# An antibody Fv against a bacterial DUF306 protein

Our target is a bacterial DUF306 domain-containing protein: MLEGFKQYNMTIGTASVSITENGIAFSKTTIIKMDKVPYVKLLIDEEGKRIAIQKAWEDDEGAISFYNNQKIVSVRWNNKELLKTIAKMMNWELSGNVYRVDGDYIAEEEAMIFDLKEAEKSSSK

Our starting Fv is: VH: EVQLLESGGGLVQPGGSLRLSCAASGFIIILQRIMWVRQAPGKGLEWVSGISAGSGNTVYADSVKGRFTISRDNSKNTLYLQMNSLRAEDTAVYYCAYNTPSLGVYGGINIWGQGTMVTVSS VL: DIQMTQSPSTLSASVGDRVTITCRASQSVVSYLAWYQQKPGKAPKLLIYKASTLQSGVPSRFSGSGSGTEFTLTISSLQPDDFATYYCQQNFRGPTFGQGTKVEIK

Computed backbone of the complex, before any changes:
Amino acid sequence: MLEGFKQYNMTIGTASVSITENGIAFSKTTIIKMDKVPYVKLLIDEEGKRIAIQKAWEDDEGAISFYNNQKIVSVRWNNKELLKTIAKMMNWELSGNVYRVDGDYIAEEEAMIFDLKEAEKSSSK
Amino acid sequence: EVQLLESGGGLVQPGGSLRLSCAASGFIIILQRIMWVRQAPGKGLEWVSGISAGSGNTVYADSVKGRFTISRDNSKNTLYLQMNSLRAEDTAVYYCAYNTPSLGVYGGINIWGQGTMVTVSS
Amino acid sequence: DIQMTQSPSTLSASVGDRVTITCRASQSVVSYLAWYQQKPGKAPKLLIYKASTLQSGVPSRFSGSGSGTEFTLTISSLQPDDFATYYCQQNFRGPTFGQGTKVEIK
């Protein structure tokens, strides 16, 4: 009887990251798909123009705090050097713009991949 | 087959030093996060120290910080725990332990050694 | 440090009983909690990780549930092999163990 129906999730949009001059913000779907892990490694593929976050232990080299045990499901990074690196890599102007990138979760790698070439640019005004 | 075998336990006086070894087989120790867990006689489990894969970042429980040093020798595939300034409350069975990558990051500790007994007594 | 508190400390039960052990964390550990069984003179054995995932080779009468700060280990029908001490352990931040629950023959 319910063959062909798919569950619609009204809670949040797609897994994504938003990149602005003020920081990098991960969507709620991204955080949930990453199983609210407290730490990740940030991986950068300069040639392929991709970034990824991969589940990590606190003591892993390059581990970055991700989800805190707070009531709000929110992860935002304010690293200026990282923003400069991404902007240079993509030739982006971050001032006045929002770059939103959908992510793909790869279960075998425990990682979410963001292809920056597929970014949707909008005005932050 | 993955195995961990602890050695180096024994009787030592308070203030003394002891080095524990954990010989690993069936995996390459530098590629894995490995830890020490201890258990005082008749008491529960206490995590002591861990060392990360690759870079070898170290983490210590507050009760041993500054007195214990975790390290490894990759050529011997062996983990060490250097214990200095030993106290009576350090008396315990010491296990080396590791979680296999198949359980994913933040999986449980599924590989344990048999333990080695350290007794700190005058 | 995240403190883990188990209850009860000791539990008397008969073969066939349903056994429930509770673990409380002092702050949320999401679902990053493991359960271990330990028998005298032996190393701990992993039963459950990530709150509810059963380790390979562990009998299906064992189950785990909970998230955040409250977690439960359940043995649906206690067997003679299940008389042991059980520990919870969070591994969200700086791993810590509960004090243990000894399951004894009634």

The target site consists mostly of loops: Asp35 to Tyr39, Ala56 to Glu61 with its tryptophan and run of acids, and Tyr67 to Asn69. Helical Met34 and strand residues Lys55 and Glu110 complete it.

Every structure and binding outcome here comes from computation, and none from measurement. Binder residues carry VH or VL, numbered sequentially along each chain, and all other residues are the target's. We compare each variant with the incumbent, the best design so far.

## The edges of the site

VH V105T is likely an improvement. In CDR-H3, the valine rests against the target's Lys55, Ala56 and Trp57, and its backbone hydrogen-bonds to Glu110. Threonine has nearly the same shape, keeps all this, and adds a side-chain hydrogen bond to Glu110, which plausibly explains the gain. Elsewhere, VH Asn99 meets Trp57 and VL Arg93 bonds to the Tyr67 backbone. This variant becomes the incumbent.

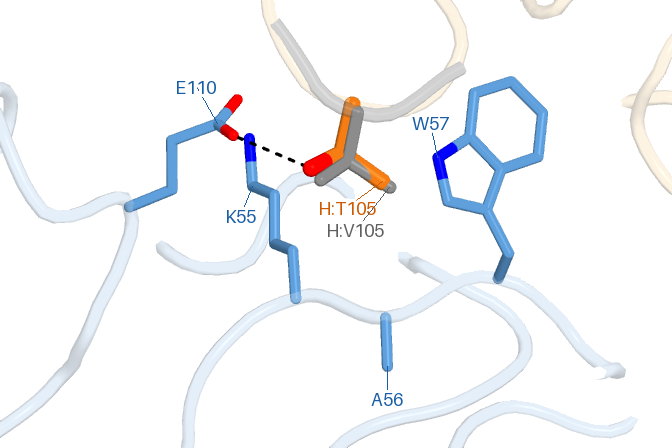
VH V105T beside Lys55, Ala56, Trp57 and Glu110, with the old side chain gray, the new one orange and target residues blue. Here and below, any dashes link polar atoms that lie close in one sampled model; the text counts only contacts that most of the models share.

Next we change CDR-L3 by VL F92Y, with no net effect on predicted binding. Phenylalanine lies against Pro38, Tyr67 and Asn69. Tyrosine keeps Pro38 and trades the other packing for a hydrogen bond to the Tyr67 backbone, while VL Arg93 loses its own bond there. The exchange looks even, so phenylalanine stays.

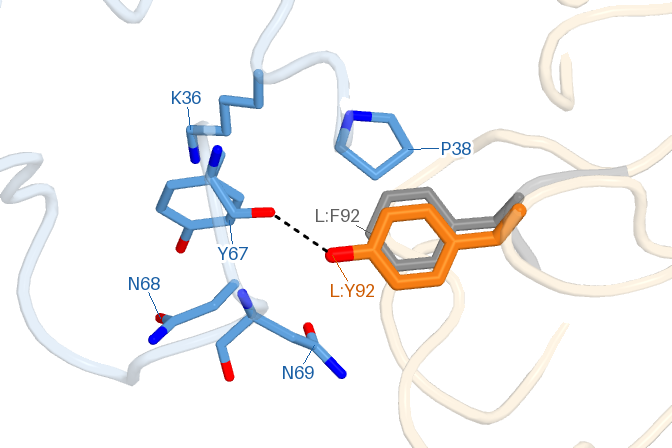
VL F92Y with the target's Pro38, Tyr67 and Asn69.

## The acidic loop and Asn69

With VH N57R, affinity will probably increase. This CDR-H2 asparagine hydrogen-bonds to the backbone of Asp59. Arginine lies along Asp59 and reaches the backbone of Asp60. No salt bridge forms, but a long, positive side chain presumably suits so acidic a loop. We carry it forward.

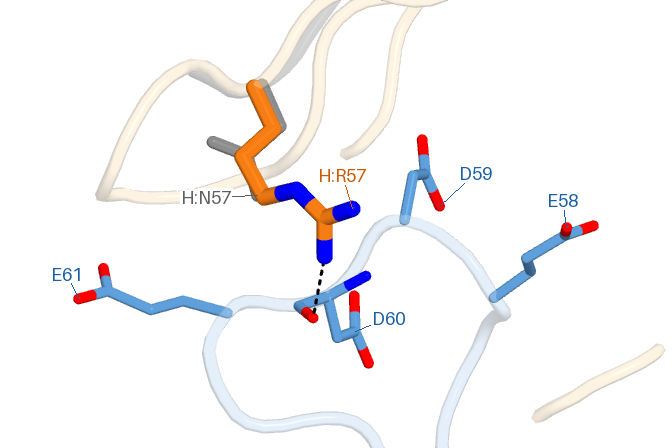
VH N57R beside the target's Glu58, Asp59, Asp60 and Glu61.

Now take VL S28Q, in CDR-L1. The prediction is that it does essentially nothing to binding. Glutamine keeps the serine's backbone hydrogen bond to Asn69, packs against that residue and bonds to Tyr67. Its neighbor VL Gln27 loses a bond to Asn69, however, perhaps cancelling the benefit. Serine remains.

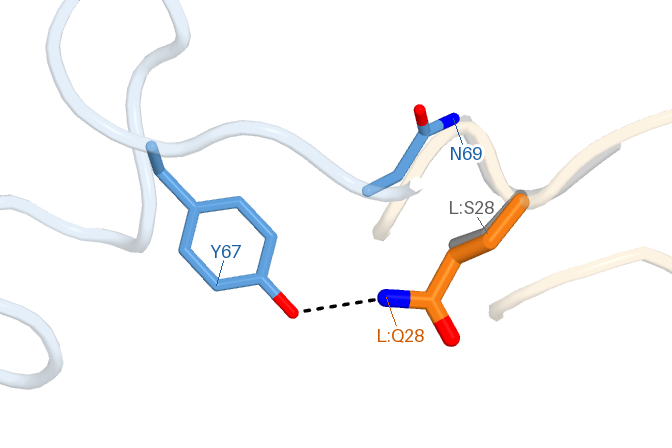
VL S28Q with the target's Tyr67 and Asn69.

For the VH S52Y variant, the modelled interface binds far worse. Both side chains touch Asp59 from CDR-H2, but with tyrosine, VH Ser55 loses Glu61 and VL Gln27 loses Asn69. The ring may be too bulky, disturbing how the Fv sits. We discard it.

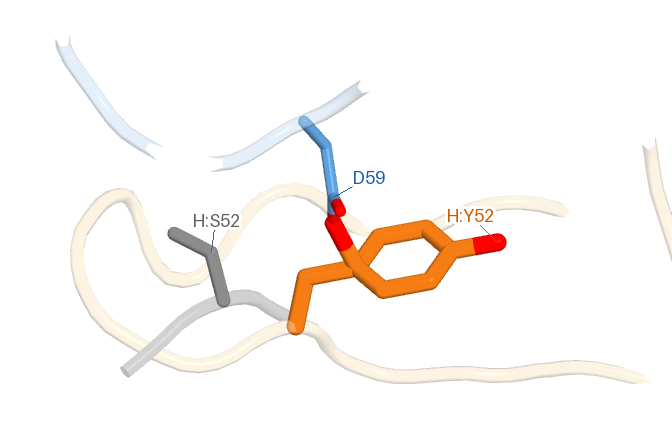
VH S52Y against the target's Asp59.

## Around Trp57 and Asp59

As a variant of the incumbent, VH N99R is predicted to be a much weaker binder. Arginine in this CDR-H3 position contacts Trp57, as asparagine does. New contacts even appear, including a salt bridge from VH Arg33 to Asp60 and a hydrogen bond from VL Arg93 to Tyr39. The contacts don't explain the drop, though a large charged group may fit poorly here. Asparagine stays.

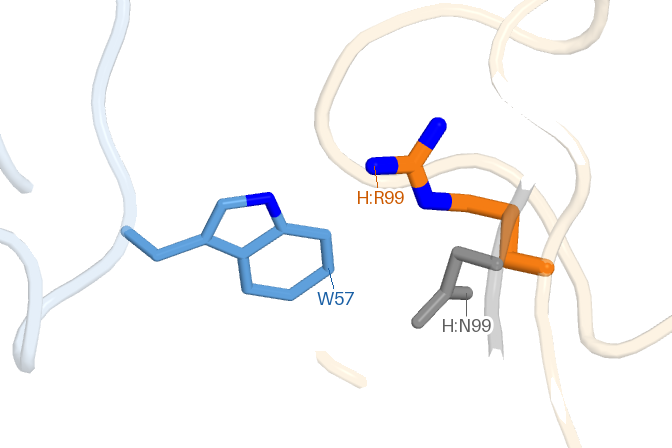
VH N99R next to the target's Trp57.

VL P95T is likely a step forward. Neither residue holds a steady contact with the target, but the adjacent VL Gly94 gains a backbone hydrogen bond to Glu58. Proline restricts the backbone, so removing it may let CDR-L3 settle toward the acidic loop. This is our new incumbent.

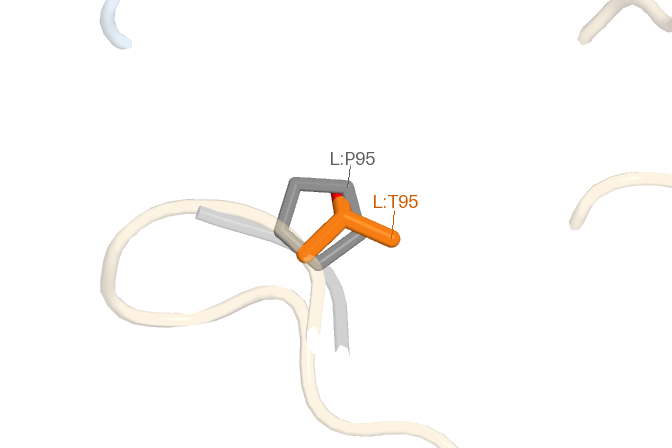
VL P95T, with no target residue close enough to be drawn.

We change CDR-H1 by VH R33L, and what follows is a severe impairment of computed binding. In the incumbent, the arginine packs against Trp57 and forms a salt bridge with Asp59. Leucine keeps only the packing. A new bond from VH Tyr106 to the Glu58 backbone apparently cannot repay the lost charge pair, and we keep arginine.

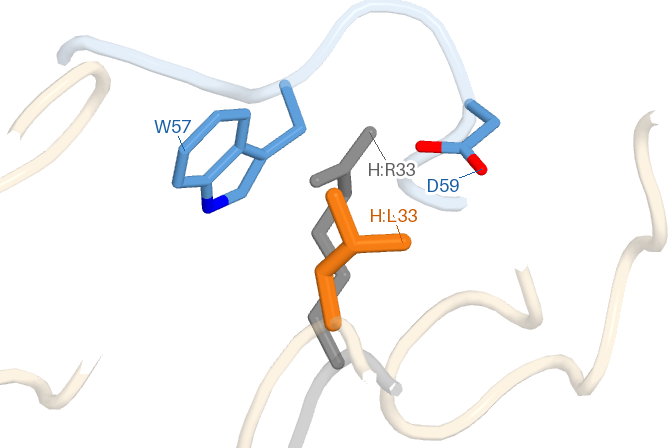
VH R33L with the target's Trp57 and Asp59.

If we make VH S52Y again, now alongside VL Thr95, affinity will probably fall sharply. Tyrosine still touches Asp59, and VH Ser55 again loses Glu61. VL Gly94 also lets go of Glu58, although VL Lys50 gains a salt bridge to Glu110. The same result in both backgrounds supports the idea of crowding, and serine stays.

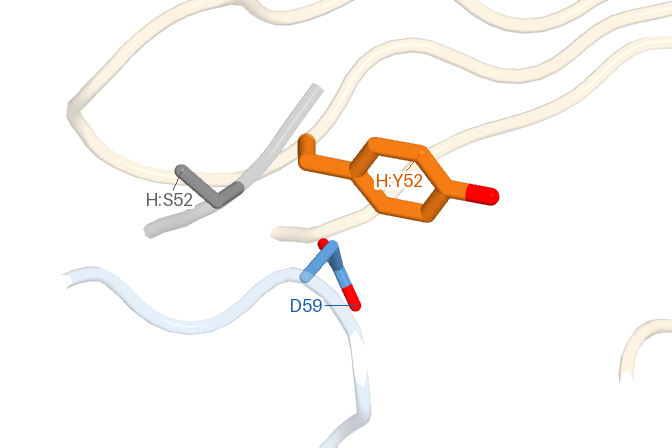
VH S52Y beside the target's Asp59.

## The Asp35 loop and the acidic stretch

Consider VL Y32I, in CDR-L1. The predicted call is reduced binding. Tyrosine lies against Val37 and hydrogen-bonds to the Asp35 backbone. Isoleucine, shorter and without a hydroxyl, gives up both and touches Pro38 instead. VL Asn91 picks up Trp57, but that seems too little compensation, so we retain tyrosine.

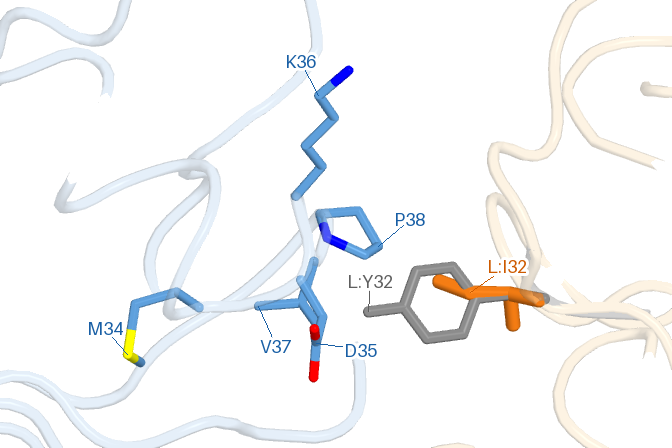
VL Y32I with the target's Asp35, Val37 and Pro38.

For VH S55R, the modelled interface binds about the same. This CDR-H2 serine sits against Glu61, whereas arginine only grazes it and forms no salt bridge. Simply putting a positive charge near an acid seems insufficient. The incumbent stands.

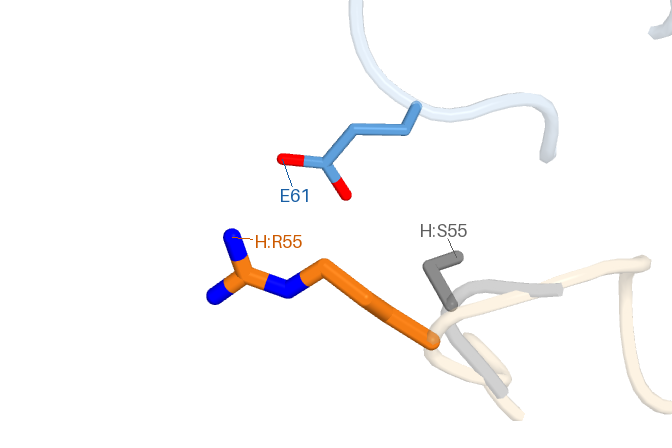
VH S55R near the target's Glu61.

Against the incumbent, VH R33N is expected to be a far weaker binder. Asparagine loses the Asp59 salt bridge and merely brushes Trp57 and Asp60. A hydrophobic and a polar replacement have now both fared badly, which suggests this position needs arginine's charge and reach. Arginine stays.

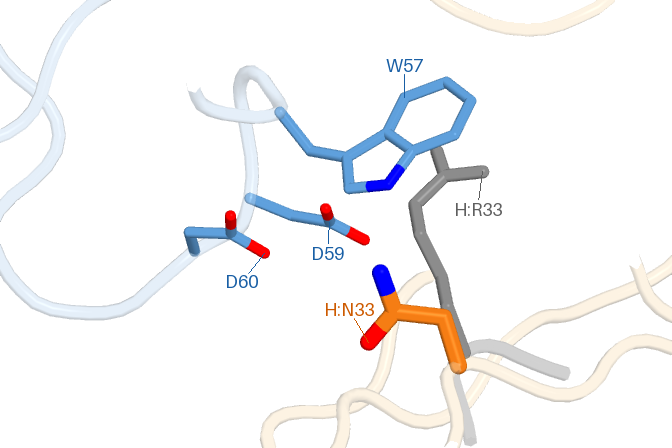
VH R33N with the target's Trp57, Asp59 and Asp60.

## The CDR3 loops and the face of Asp59

VL R93Q is likely a wash. This CDR-L3 arginine now only skims Glu58 and Asn68, and glutamine makes no lasting contact. VL Gly94 loses its bond to Glu58, while VH Arg57 gains one to the Asp60 backbone and VL Ser28 gains one to Asn69. The side chain seems peripheral, and we leave it as arginine.

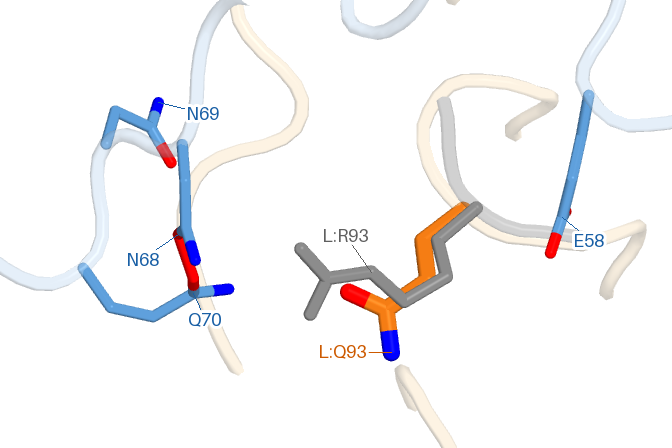
VL R93Q near the target's Glu58, Asn68 and Asn69.

We change CDR-H3 by VH Y106P, and predicted binding is badly impaired. Tyrosine spans Val37, Pro38, Ala56 and Trp57 and hydrogen-bonds to the Ala56 backbone. Proline retains only Trp57. It probably leaves this nonpolar patch underfilled and may also distort the CDR, so we drop it.

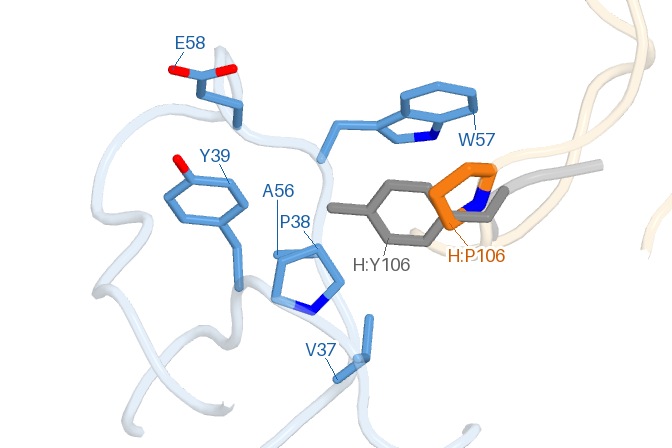
VH Y106P with the target's Val37, Pro38, Ala56 and Trp57.

With VH Y106L, affinity will probably stay put. Leucine contacts Pro38 and Trp57 without the hydrogen bond, so neither that bond nor the aromatic ring appears essential. What may matter is a hydrophobic side chain that bridges the two target loops, on an unconstrained backbone. With no gain, tyrosine remains.

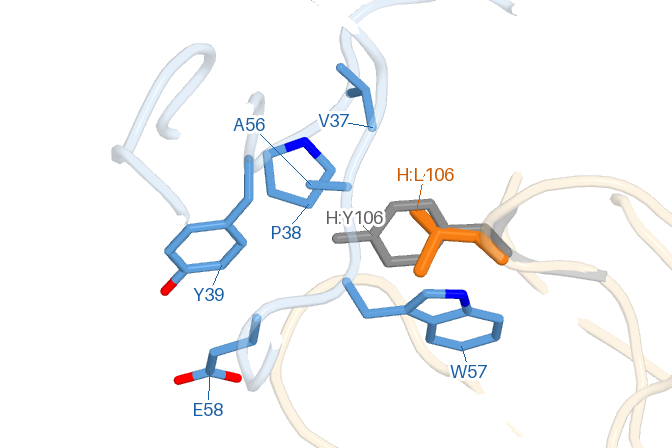
VH Y106L with the target's Val37, Pro38, Ala56 and Trp57.

Now look at VH R57K. The prediction is little change in binding. In the incumbent, arginine lies along Asp59 and bonds to the Glu58 backbone. Lysine keeps the packing without the bond, and VL Arg93 gains a hydrogen bond to Asn68. Length and positive charge, which both residues offer, seem to count more than any particular bond. We keep arginine.

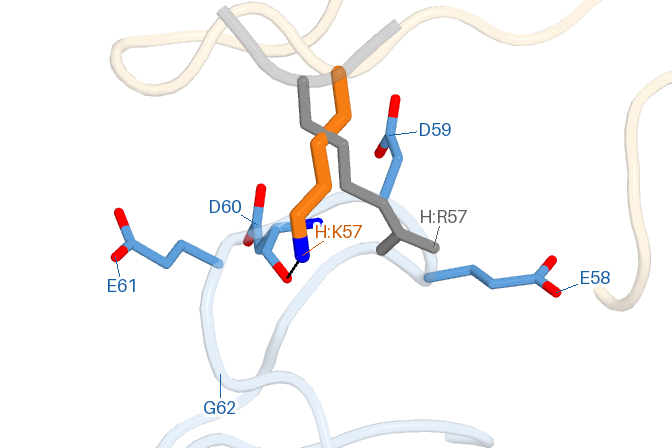
VH R57K beside the target's Glu58, Asp59, Asp60 and Glu61.

## The whole interface

The best design combines VH V105T, VH N57R and VL P95T. It is predicted to bind far better than the starting Fv, and its interface is modelled with confidence.

Its sequence is: VH: EVQLLESGGGLVQPGGSLRLSCAASGFIIILQRIMWVRQAPGKGLEWVSGISAGSGRTVYADSVKGRFTISRDNSKNTLYLQMNSLRAEDTAVYYCAYNTPSLGTYGGINIWGQGTMVTVSS VL: DIQMTQSPSTLSASVGDRVTITCRASQSVVSYLAWYQQKPGKAPKLLIYKASTLQSGVPSRFSGSGSGTEFTLTISSLQPDDFATYYCQQNFRGTTFGQGTKVEIK

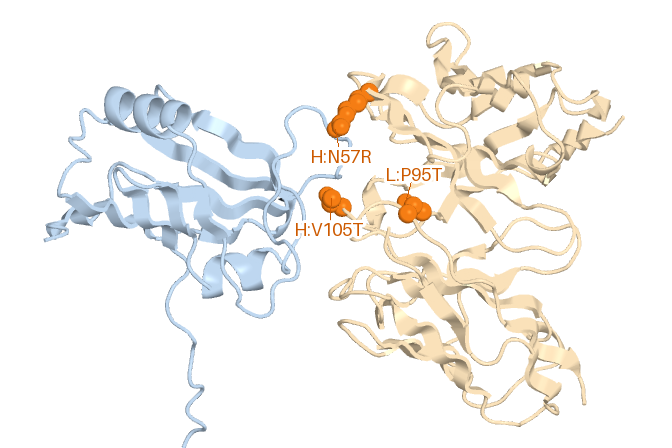
The final complex, with the target pale blue, the binder pale orange and the side chains that differ from the start as orange spheres.

So what does this target want? At Trp57 and the acidic loop, the predictions favor arginine at VH 33, covering the tryptophan and pairing with Asp59, and a long basic residue at VH 57. They favor threonine at VH 105, offering Glu110 a hydroxyl, and tyrosine or leucine at VH 106, spanning Pro38 and Trp57.

On the light chain, they favor tyrosine at VL 32 to reach the Asp35 backbone, and threonine over proline at VL 95. Either phenylalanine or tyrosine serves against Pro38 at VL 92, while VL 28, VL 93 and VH 55 tolerate the replacements tried.

They argue against removing VH Arg33 or VL Tyr32, putting proline at VH 106, or placing a bulky tyrosine at VH 52 or arginine at VH 99. Even on this acidic surface, positive charge is predicted to help only at particular positions.